# Varying a minibinder against a phosphate ABC transporter substrate-binding protein

The surface this binder covers on the Methylovulum phosphate ABC transporter substrate-binding protein runs from a pair of aromatic residues on a helix, across a loop, to a patch of isoleucine, phenylalanine and threonine. All structures and binding outcomes described here are computed rather than measured.

Target sequence: MMFTRTALFCLTALALIPAHADEIWLVTGLDTPFKTLSHKTLENIFLRKTLLNEDGSSWIPLNLNPEHPVRQAFSEALFHRRAEALEPYWNEQYFHGLTPPYVVASEEAMLRFVSGTRGAIGYVLPCHSDARVQVVFKLPVRDDLKGQCGK

Starting 90-residue minibinder: HDEEARKFVRSLRFKLDDFRDAIEDGNENFSGFYKQMAENMLAELLKFIRENGASEATRARVRIQMRRFPRFLGMYARFRRRMRRERRRQ

The two are predicted to dock like this:
């Protein structure tokens, strides 16, 4: 009787795990100073409102092309907006000497850049992450991105 | 608007300097990064001047920076070819 009740309780707890079916992982190179990042801090890094890490080094945020499904899912999850909705913000920032995050061609280019550049921060799907990078935040997304794992 | 355009041209000059310096330092990642920044800044600066105008003095400063682009892009292309050759030998 006691074993049956324990097994039922454990199965009930496992049923909650599939609610996080998809994530986008924020990544840095292994030599970038690691700290636990918050959603708000990530917003500020990617808006170039937070320019420096705690050690005084520069944050260098990266993006995929606006047409990329992972880019759109990232923008929706982080800012609750499509990538295009930030255009007026960036048009204003040029007058303050700030440009948008650097746009790279692919998730592989993302991994190469962050692994070779101290202070760079980017994002990839979990299926594309590898040992070149460390994961600094797991961003839940509502989009179905499984089709992007073969690309 | 002319003061804004002048500040913008100065920022563009610094990014072109950063682009050249990254090439000369052999930094593949930063040379690509500064190239994209400088190209985007030039495009936005020209759009701003088209929409708002600028003095002839400011336009002359813009032309000076625009003339630097072909030279630095040539340096960049040679750098990228060199990097590709070196990777093939490995």
């Amino acid at each position: 009787m006691m074993f049956t009740r324990t097994a039922l309780f454990c199965l009930t707890a496992l049923a909650l795990i599939p609610a996080h079916a998809d994530e986008i992982w924020l990544v840095t190179g292994l030599d970038t100073p690691f700290k636990t990042l918050s959603h708000k801090t990530l917003e500020n890094i990617f808006l170039r409102k937070t320019l420096l890490n705690e050690d005084g080094s520069s944050w260098i945020p990266l993006n995929l092309n606006p047409e990329h499904p992972v880019r759109q899912a990232f923008s929706e999850a982080l800012f609750h907006r499509r990538a295009e909705a930030l255009e007026p913000y960036w048009n204003e920032q040029y007058f303050h000497g700030l440009t948008p995050p650097y746009v790279v061609a692919s998730e592989e280019a993302m991994l190469r850049f962050v692994s070779g550049t101290r202070g760079a921060i980017g994002y990839v799907l979990p299926c594309h992450s590898d040992a070149r990078v460390q994961v600094v935040f797991k961003l839940p997304v509502r989009d179905d991105l499984k089709g992007q794992c073969g690309k | 608007h002319d003061e804004e355009a002048r500040k913008f041209v100065r920022s563009l000059r610094f990014k072109l300097d950063d682009f050249r310096d990254a090439i000369e330092d052999g930094n593949e990642n930063f040379s690509g990064f500064y190239k994209q920044m400088a190209e985007n800044m030039l495009a936005e600066l020209l759009k701003f001047i088209r929409e708002n105008g600028a003095s002839e003095a400011t336009r002359a400063r813009v032309r000076i920076q625009m003339r630097r682009f072909p030279r630095f892009l040539g340096m960049y292309a040679r750098f990228r070819r060199r990097m590709r050759r070196e990777r093939r030998r490995q």

The binder's second helix lies along this surface, and its first helix adds contacts with the aromatic pair, target Tyr94 and Phe95. Each design is made from the running best, initially the starting sequence.

## Met37Arg

Binder Met37, on the second helix, rests against target Thr99. Does Met37Arg leave predicted binding intact?

No, it impairs it, and Met37 stays. The variant has no reliable modelled placement, so contacts cannot explain the loss, though a positive charge may be unwelcome here.

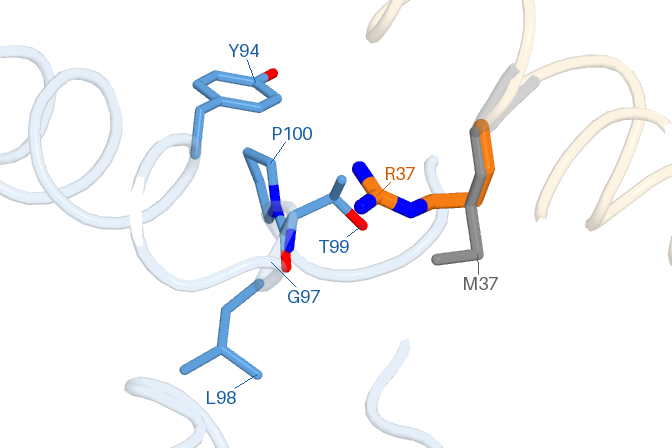
Met37Arg is overlaid on the earlier pose, with the old side chain gray, the new one orange and target residues, including Thr99, blue. Throughout, dashed lines are the polar contacts of just the one model drawn; the text goes by what most predictions agree on, which may be fewer bonds.

## Glu44Phe

Binder Glu44, on the second helix, lies against target Tyr94. Would Glu44Phe likely compromise the binder's hold?

Unlikely; the predicted hold tightens greatly, and this becomes the running best. Phe44 meets target Asn91, Tyr94 and Phe95. A nonpolar ring probably suits this aromatic patch better than a carboxylate, which is costly to remove from water.

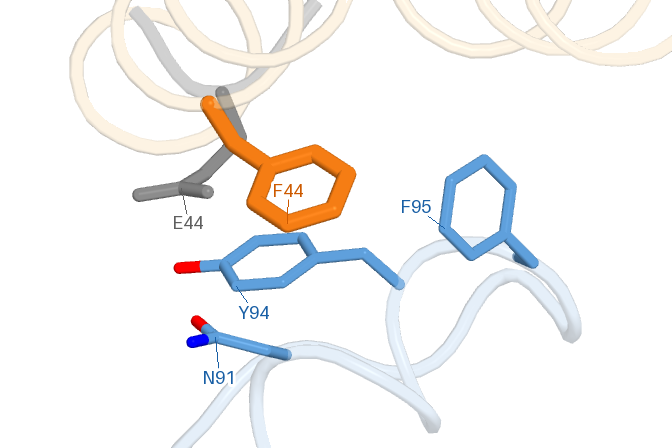
Glu44Phe is shown with target Asn91, Tyr94 and Phe95.

## Gln36Met

Binder Gln36 touches target Tyr102 and Val103 and hydrogen-bonds to the latter's backbone. Does Gln36Met bring about stronger binding than the running best?

No, predicted binding weakens sharply, and Gln36 stays. No dependable pose emerges, but methionine's inability to replace the backbone hydrogen bond is a plausible cause.

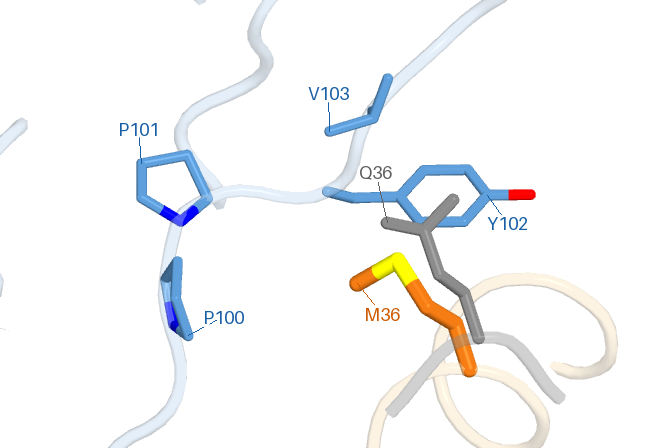
Gln36Met appears beside target Pro101, Tyr102 and Val103.

## Asn29Val and Asn40Tyr

Binder Asn29 contacts target Phe113 and hydrogen-bonds to target Thr117, while binder Asn40 grazes target Tyr94. Is Asn29Val with Asn40Tyr predicted to be an improvement?

No, it is a large step backward, and neither is kept. The binder's placement is uncertain. Valine's side chain cannot hydrogen-bond, which may matter, but either mutation could be responsible.

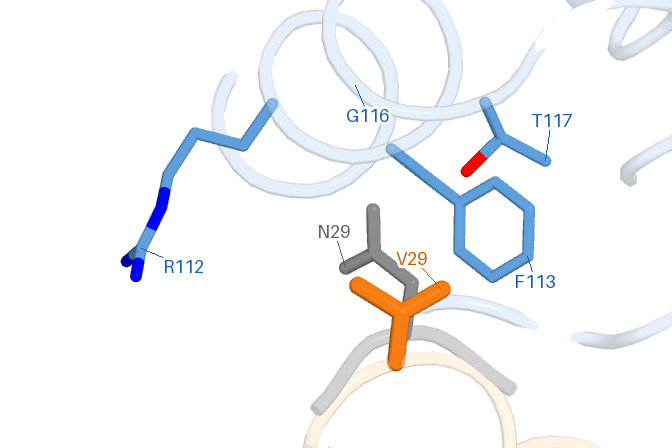
Asn29Val is shown near target Phe113 and Thr117.

## Gln36Tyr and Phe44Leu

Binder Gln36 bonds to the target loop, and binder Phe44 covers the aromatic pair. How does binding shift, if at all, with Gln36Tyr and Phe44Leu?

It shifts far downward in the prediction, and both are dropped. No trustworthy pose results. Leucine may cover the aromatic pair less well, although this design alone cannot separate the mutations.

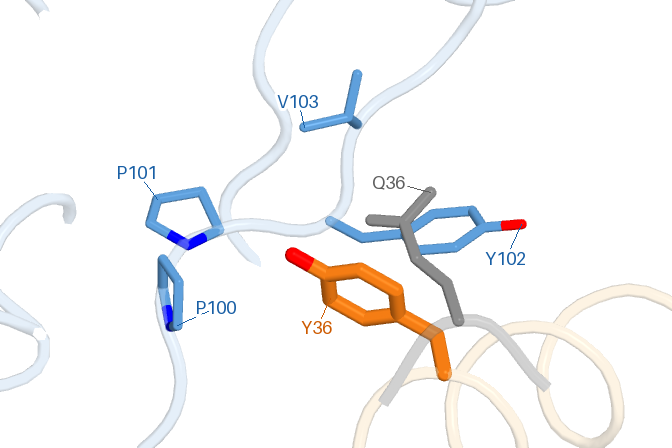
Gln36Tyr appears with target Pro101, Tyr102 and Val103.

## Asn29Tyr and Phe33Tyr

Binder Asn29 bonds to target Thr117, and binder Phe33, a helical turn away, sits against target Ile60, Tyr102 and Phe113. How should Asn29Tyr with Phe33Tyr rank in predicted binding?

Far below the running best, which stands. Tyr29 touches target Arg112, Phe113 and Gly116 but lacks the Thr117 bond, and Tyr33 loses target Phe113. The missing bond or the added bulk could be at fault.

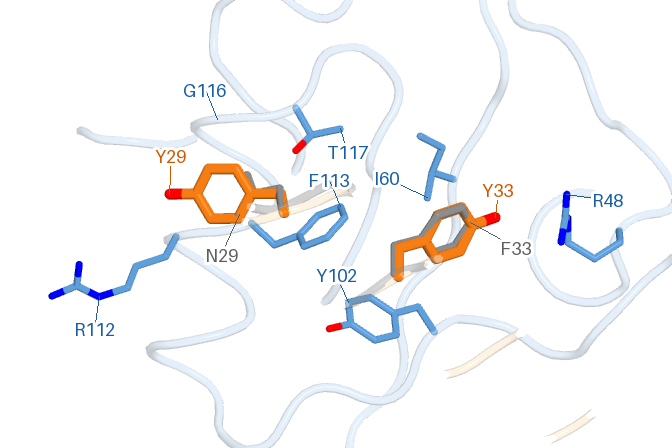
Asn29Tyr and Phe33Tyr are shown among target Ile60, Tyr102, Phe113 and Thr117.

## Glu4Lys and Phe33Tyr

Binder Glu4, on the first helix, touches target Phe95, while binder Phe33 meets target Ile60, Tyr102 and Phe113. Do Glu4Lys and Phe33Tyr leave predicted binding intact?

Yes, and they improve it, so both carry forward. Each position keeps its partners, and binder Asn40 settles against target Tyr94. Neither mutation can be credited alone, but the result suggests that Tyr29 is the previous design's main problem.

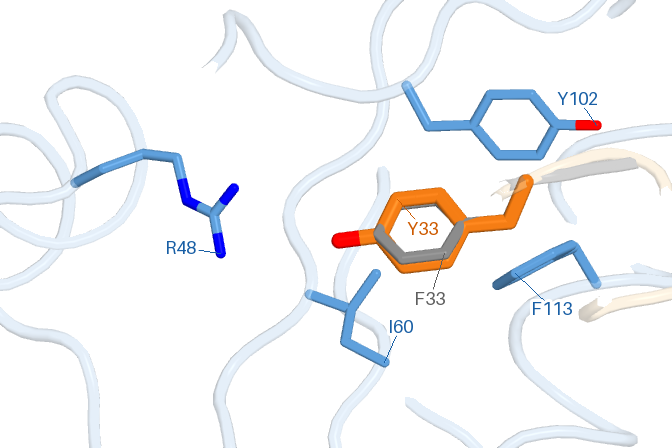
Phe33Tyr appears with target Arg48, Ile60, Tyr102 and Phe113.

## Met37Glu

Binder Met37 now only brushes target Thr99. Would Met37Glu likely compromise the hold?

Unlikely; the predicted hold stays about the same, and Met37 remains. Glu37 forms a salt bridge with target Arg48 and a hydrogen bond with target Thr99, while binder Tyr33 loses target Phe113. That loss and the cost of burying a charge may offset the gains. The nearby Arg48 could also explain why arginine fares worse here.

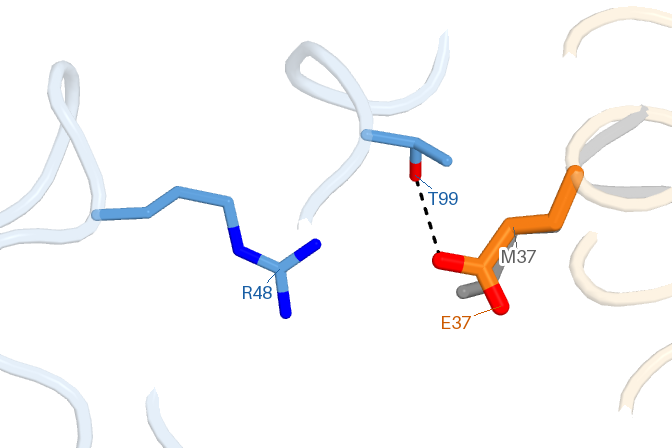
Met37Glu is shown with target Arg48 and Thr99.

## Phe8Leu and Phe30Met

Binder Phe8 leans on target Tyr94, and binder Phe30, at the interface's other end, on target Ile60 and Thr117. Do Phe8Leu and Phe30Met bring about stronger binding?

Yes, stronger binding is predicted, making this the running best. Leu8 reaches target Tyr94 and Phe95, while Met30 keeps only target Ile60. Binder Asn29 gains a hydrogen bond to the backbone of target Phe113, binder Tyr33 gains one to target Arg48, and binder Met41 trades target Thr99 for Gly97. Slimmer side chains may let the helices seat better, though their separate effects are unknown.

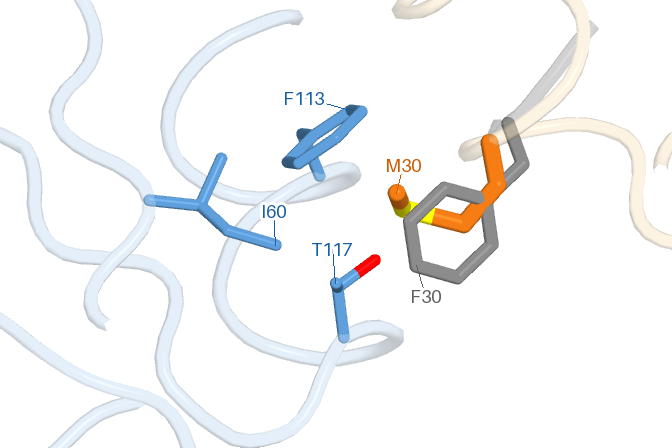
Phe30Met appears near target Ile60, Phe113 and Thr117.

## Gln36Tyr

Binder Gln36 still bonds to the backbone of target Val103. Is Gln36Tyr alone predicted to improve on the running best?

No, it is roughly equal, and Gln36 stays. Tyr36 lies along target Pro101, Tyr102 and Val103 and bonds to the Pro101 backbone instead, which may be why it is tolerated where methionine is not. This also points to Phe44Leu as the likely liability in their earlier pairing, although the surrounding sequence differs.

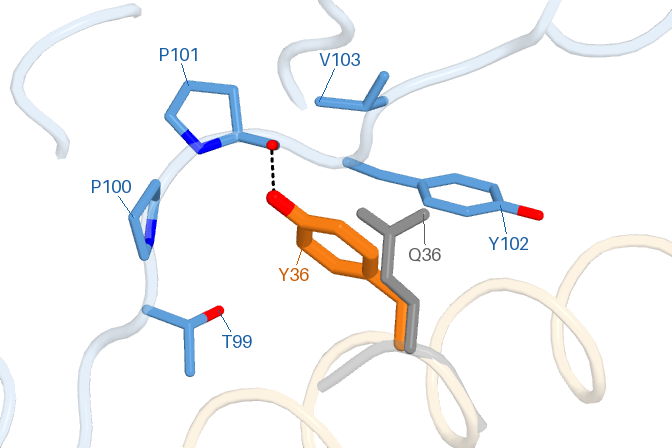
Gln36Tyr is shown along target Pro101, Tyr102 and Val103.

## Asn40Arg and Met41Phe

Binder Asn40 and Met41 both touch target Tyr94, and Met41 also meets target Gly97. How does predicted binding shift with Asn40Arg and Met41Phe?

It hardly shifts, and neither is kept. Arg40 adds target Thr99 and Pro100, and Phe41 also adds Thr99. The contacts do not explain why this wider coverage brings no gain.

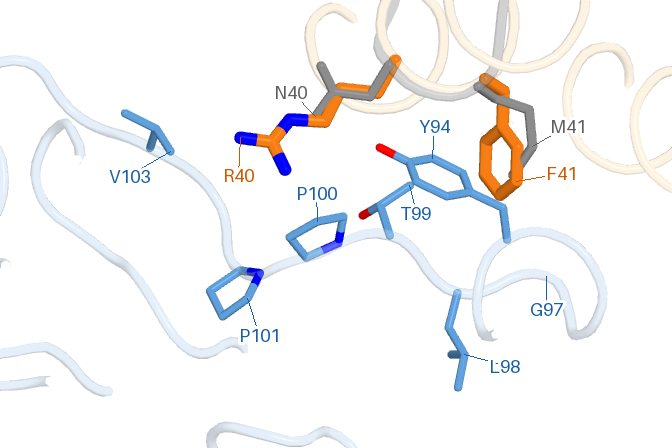
Asn40Arg and Met41Phe appear with target Tyr94, Gly97, Thr99 and Pro100.

## Lys4Arg

Binder Lys4 rests on target Phe95. How should Lys4Arg rank against the running best?

About level in predicted binding, so Lys4 stays. Arg4 keeps that contact and adds a salt bridge with target Glu92, which may be worth little because water competes for both charges.

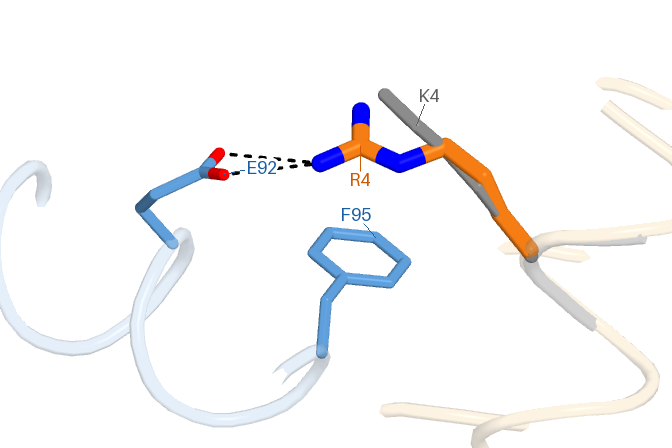
Lys4Arg is shown with target Glu92 and Phe95.

## Leu8Ile and Asn40Phe

Binder Leu8 contacts target Tyr94 and Phe95, and binder Asn40 contacts Tyr94. Do Leu8Ile and Asn40Phe leave predicted binding intact?

Yes, essentially untouched, and the running best stands. Phe40 adds target Thr99 and Pro100, and binder Met41 regains Thr99. However, Ile8 loses target Tyr94 and binder Asn29 loses its backbone bond to target Phe113, so the changes may cancel.

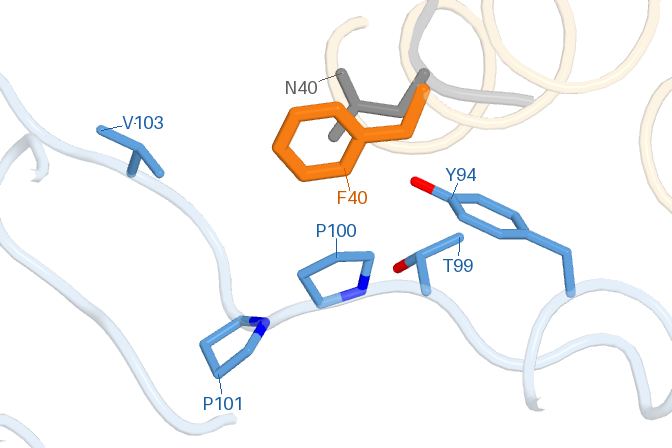
Asn40Phe appears beside target Tyr94, Thr99 and Pro100.

## Asp18Ser and Glu86Ala

Binder Asp18 and Glu86, on the first and third helices, make no lasting target contact. Would Asp18Ser and Glu86Ala likely compromise the hold?

Unlikely; the computed hold is about the same, and neither is adopted. The replacements also make no steady contact, which probably explains the result.

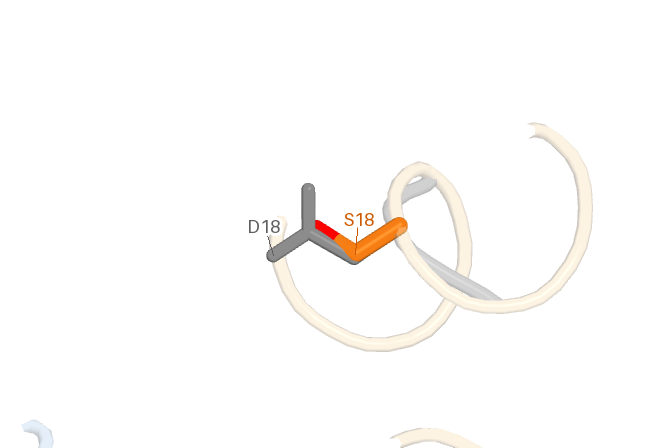
Asp18Ser is shown with no target residue close enough to draw.

## Lys7Gly

Binder Lys7, on the first helix, skims target Phe95. Does Lys7Gly bring about stronger binding?

No; predicted binding roughly matches the running best, and Lys7 stays. Glycine gives up a contact that apparently contributes little.

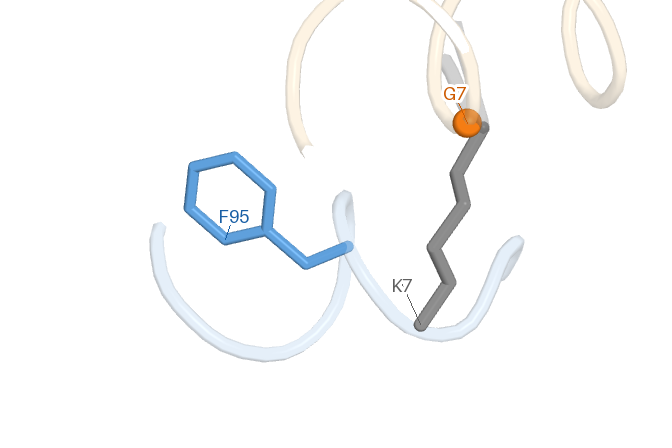
Lys7Gly appears with target Phe95.

## What this target wants from a binder

The best design overall carries Glu4Lys, Phe8Leu, Phe30Met, Phe33Tyr and Glu44Phe. It is predicted to bind far better than the start, with a confidently modelled interface.

Its sequence: HDEKARKLVRSLRFKLDDFRDAIEDGNENMSGYYKQMAENMLAFLLKFIRENGASEATRARVRIQMRRFPRFLGMYARFRRRMRRERRRQ

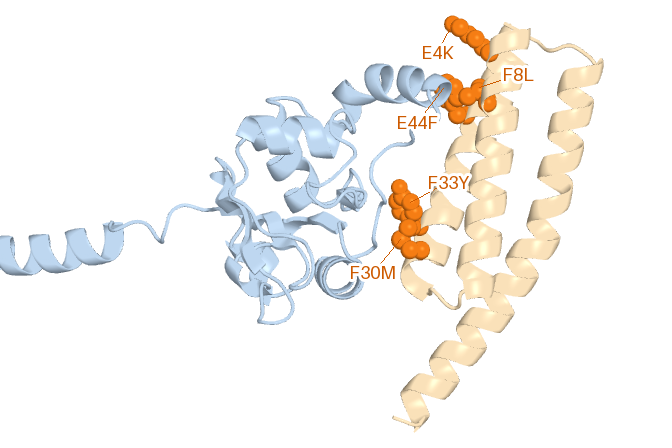
The final complex shows the target in pale blue, the binder in pale orange and the mutated side chains as orange spheres.

At target Tyr94 and Phe95, the predictions favor a nonpolar cover from binder Leu8, Met41, Phe48 and especially Phe44, the only gain traced to a single mutation. Around target Ile60 they favor a design with binder Met30 and Tyr33, although these arrive paired with Leu8 and Lys4, respectively.

The predictions also favor hydrogen-bonding side chains at two binder positions: a compact asparagine at 29, reaching target Thr117, and glutamine or tyrosine at 36, reaching the target loop's backbone. They argue against methionine at binder position 36, arginine at 37 and, less certainly, leucine at 44 or replacing Asn29. Extra salt bridges from binder positions 4 and 37, and larger side chains at 40 and 41, bring no predicted gain in the designs tried.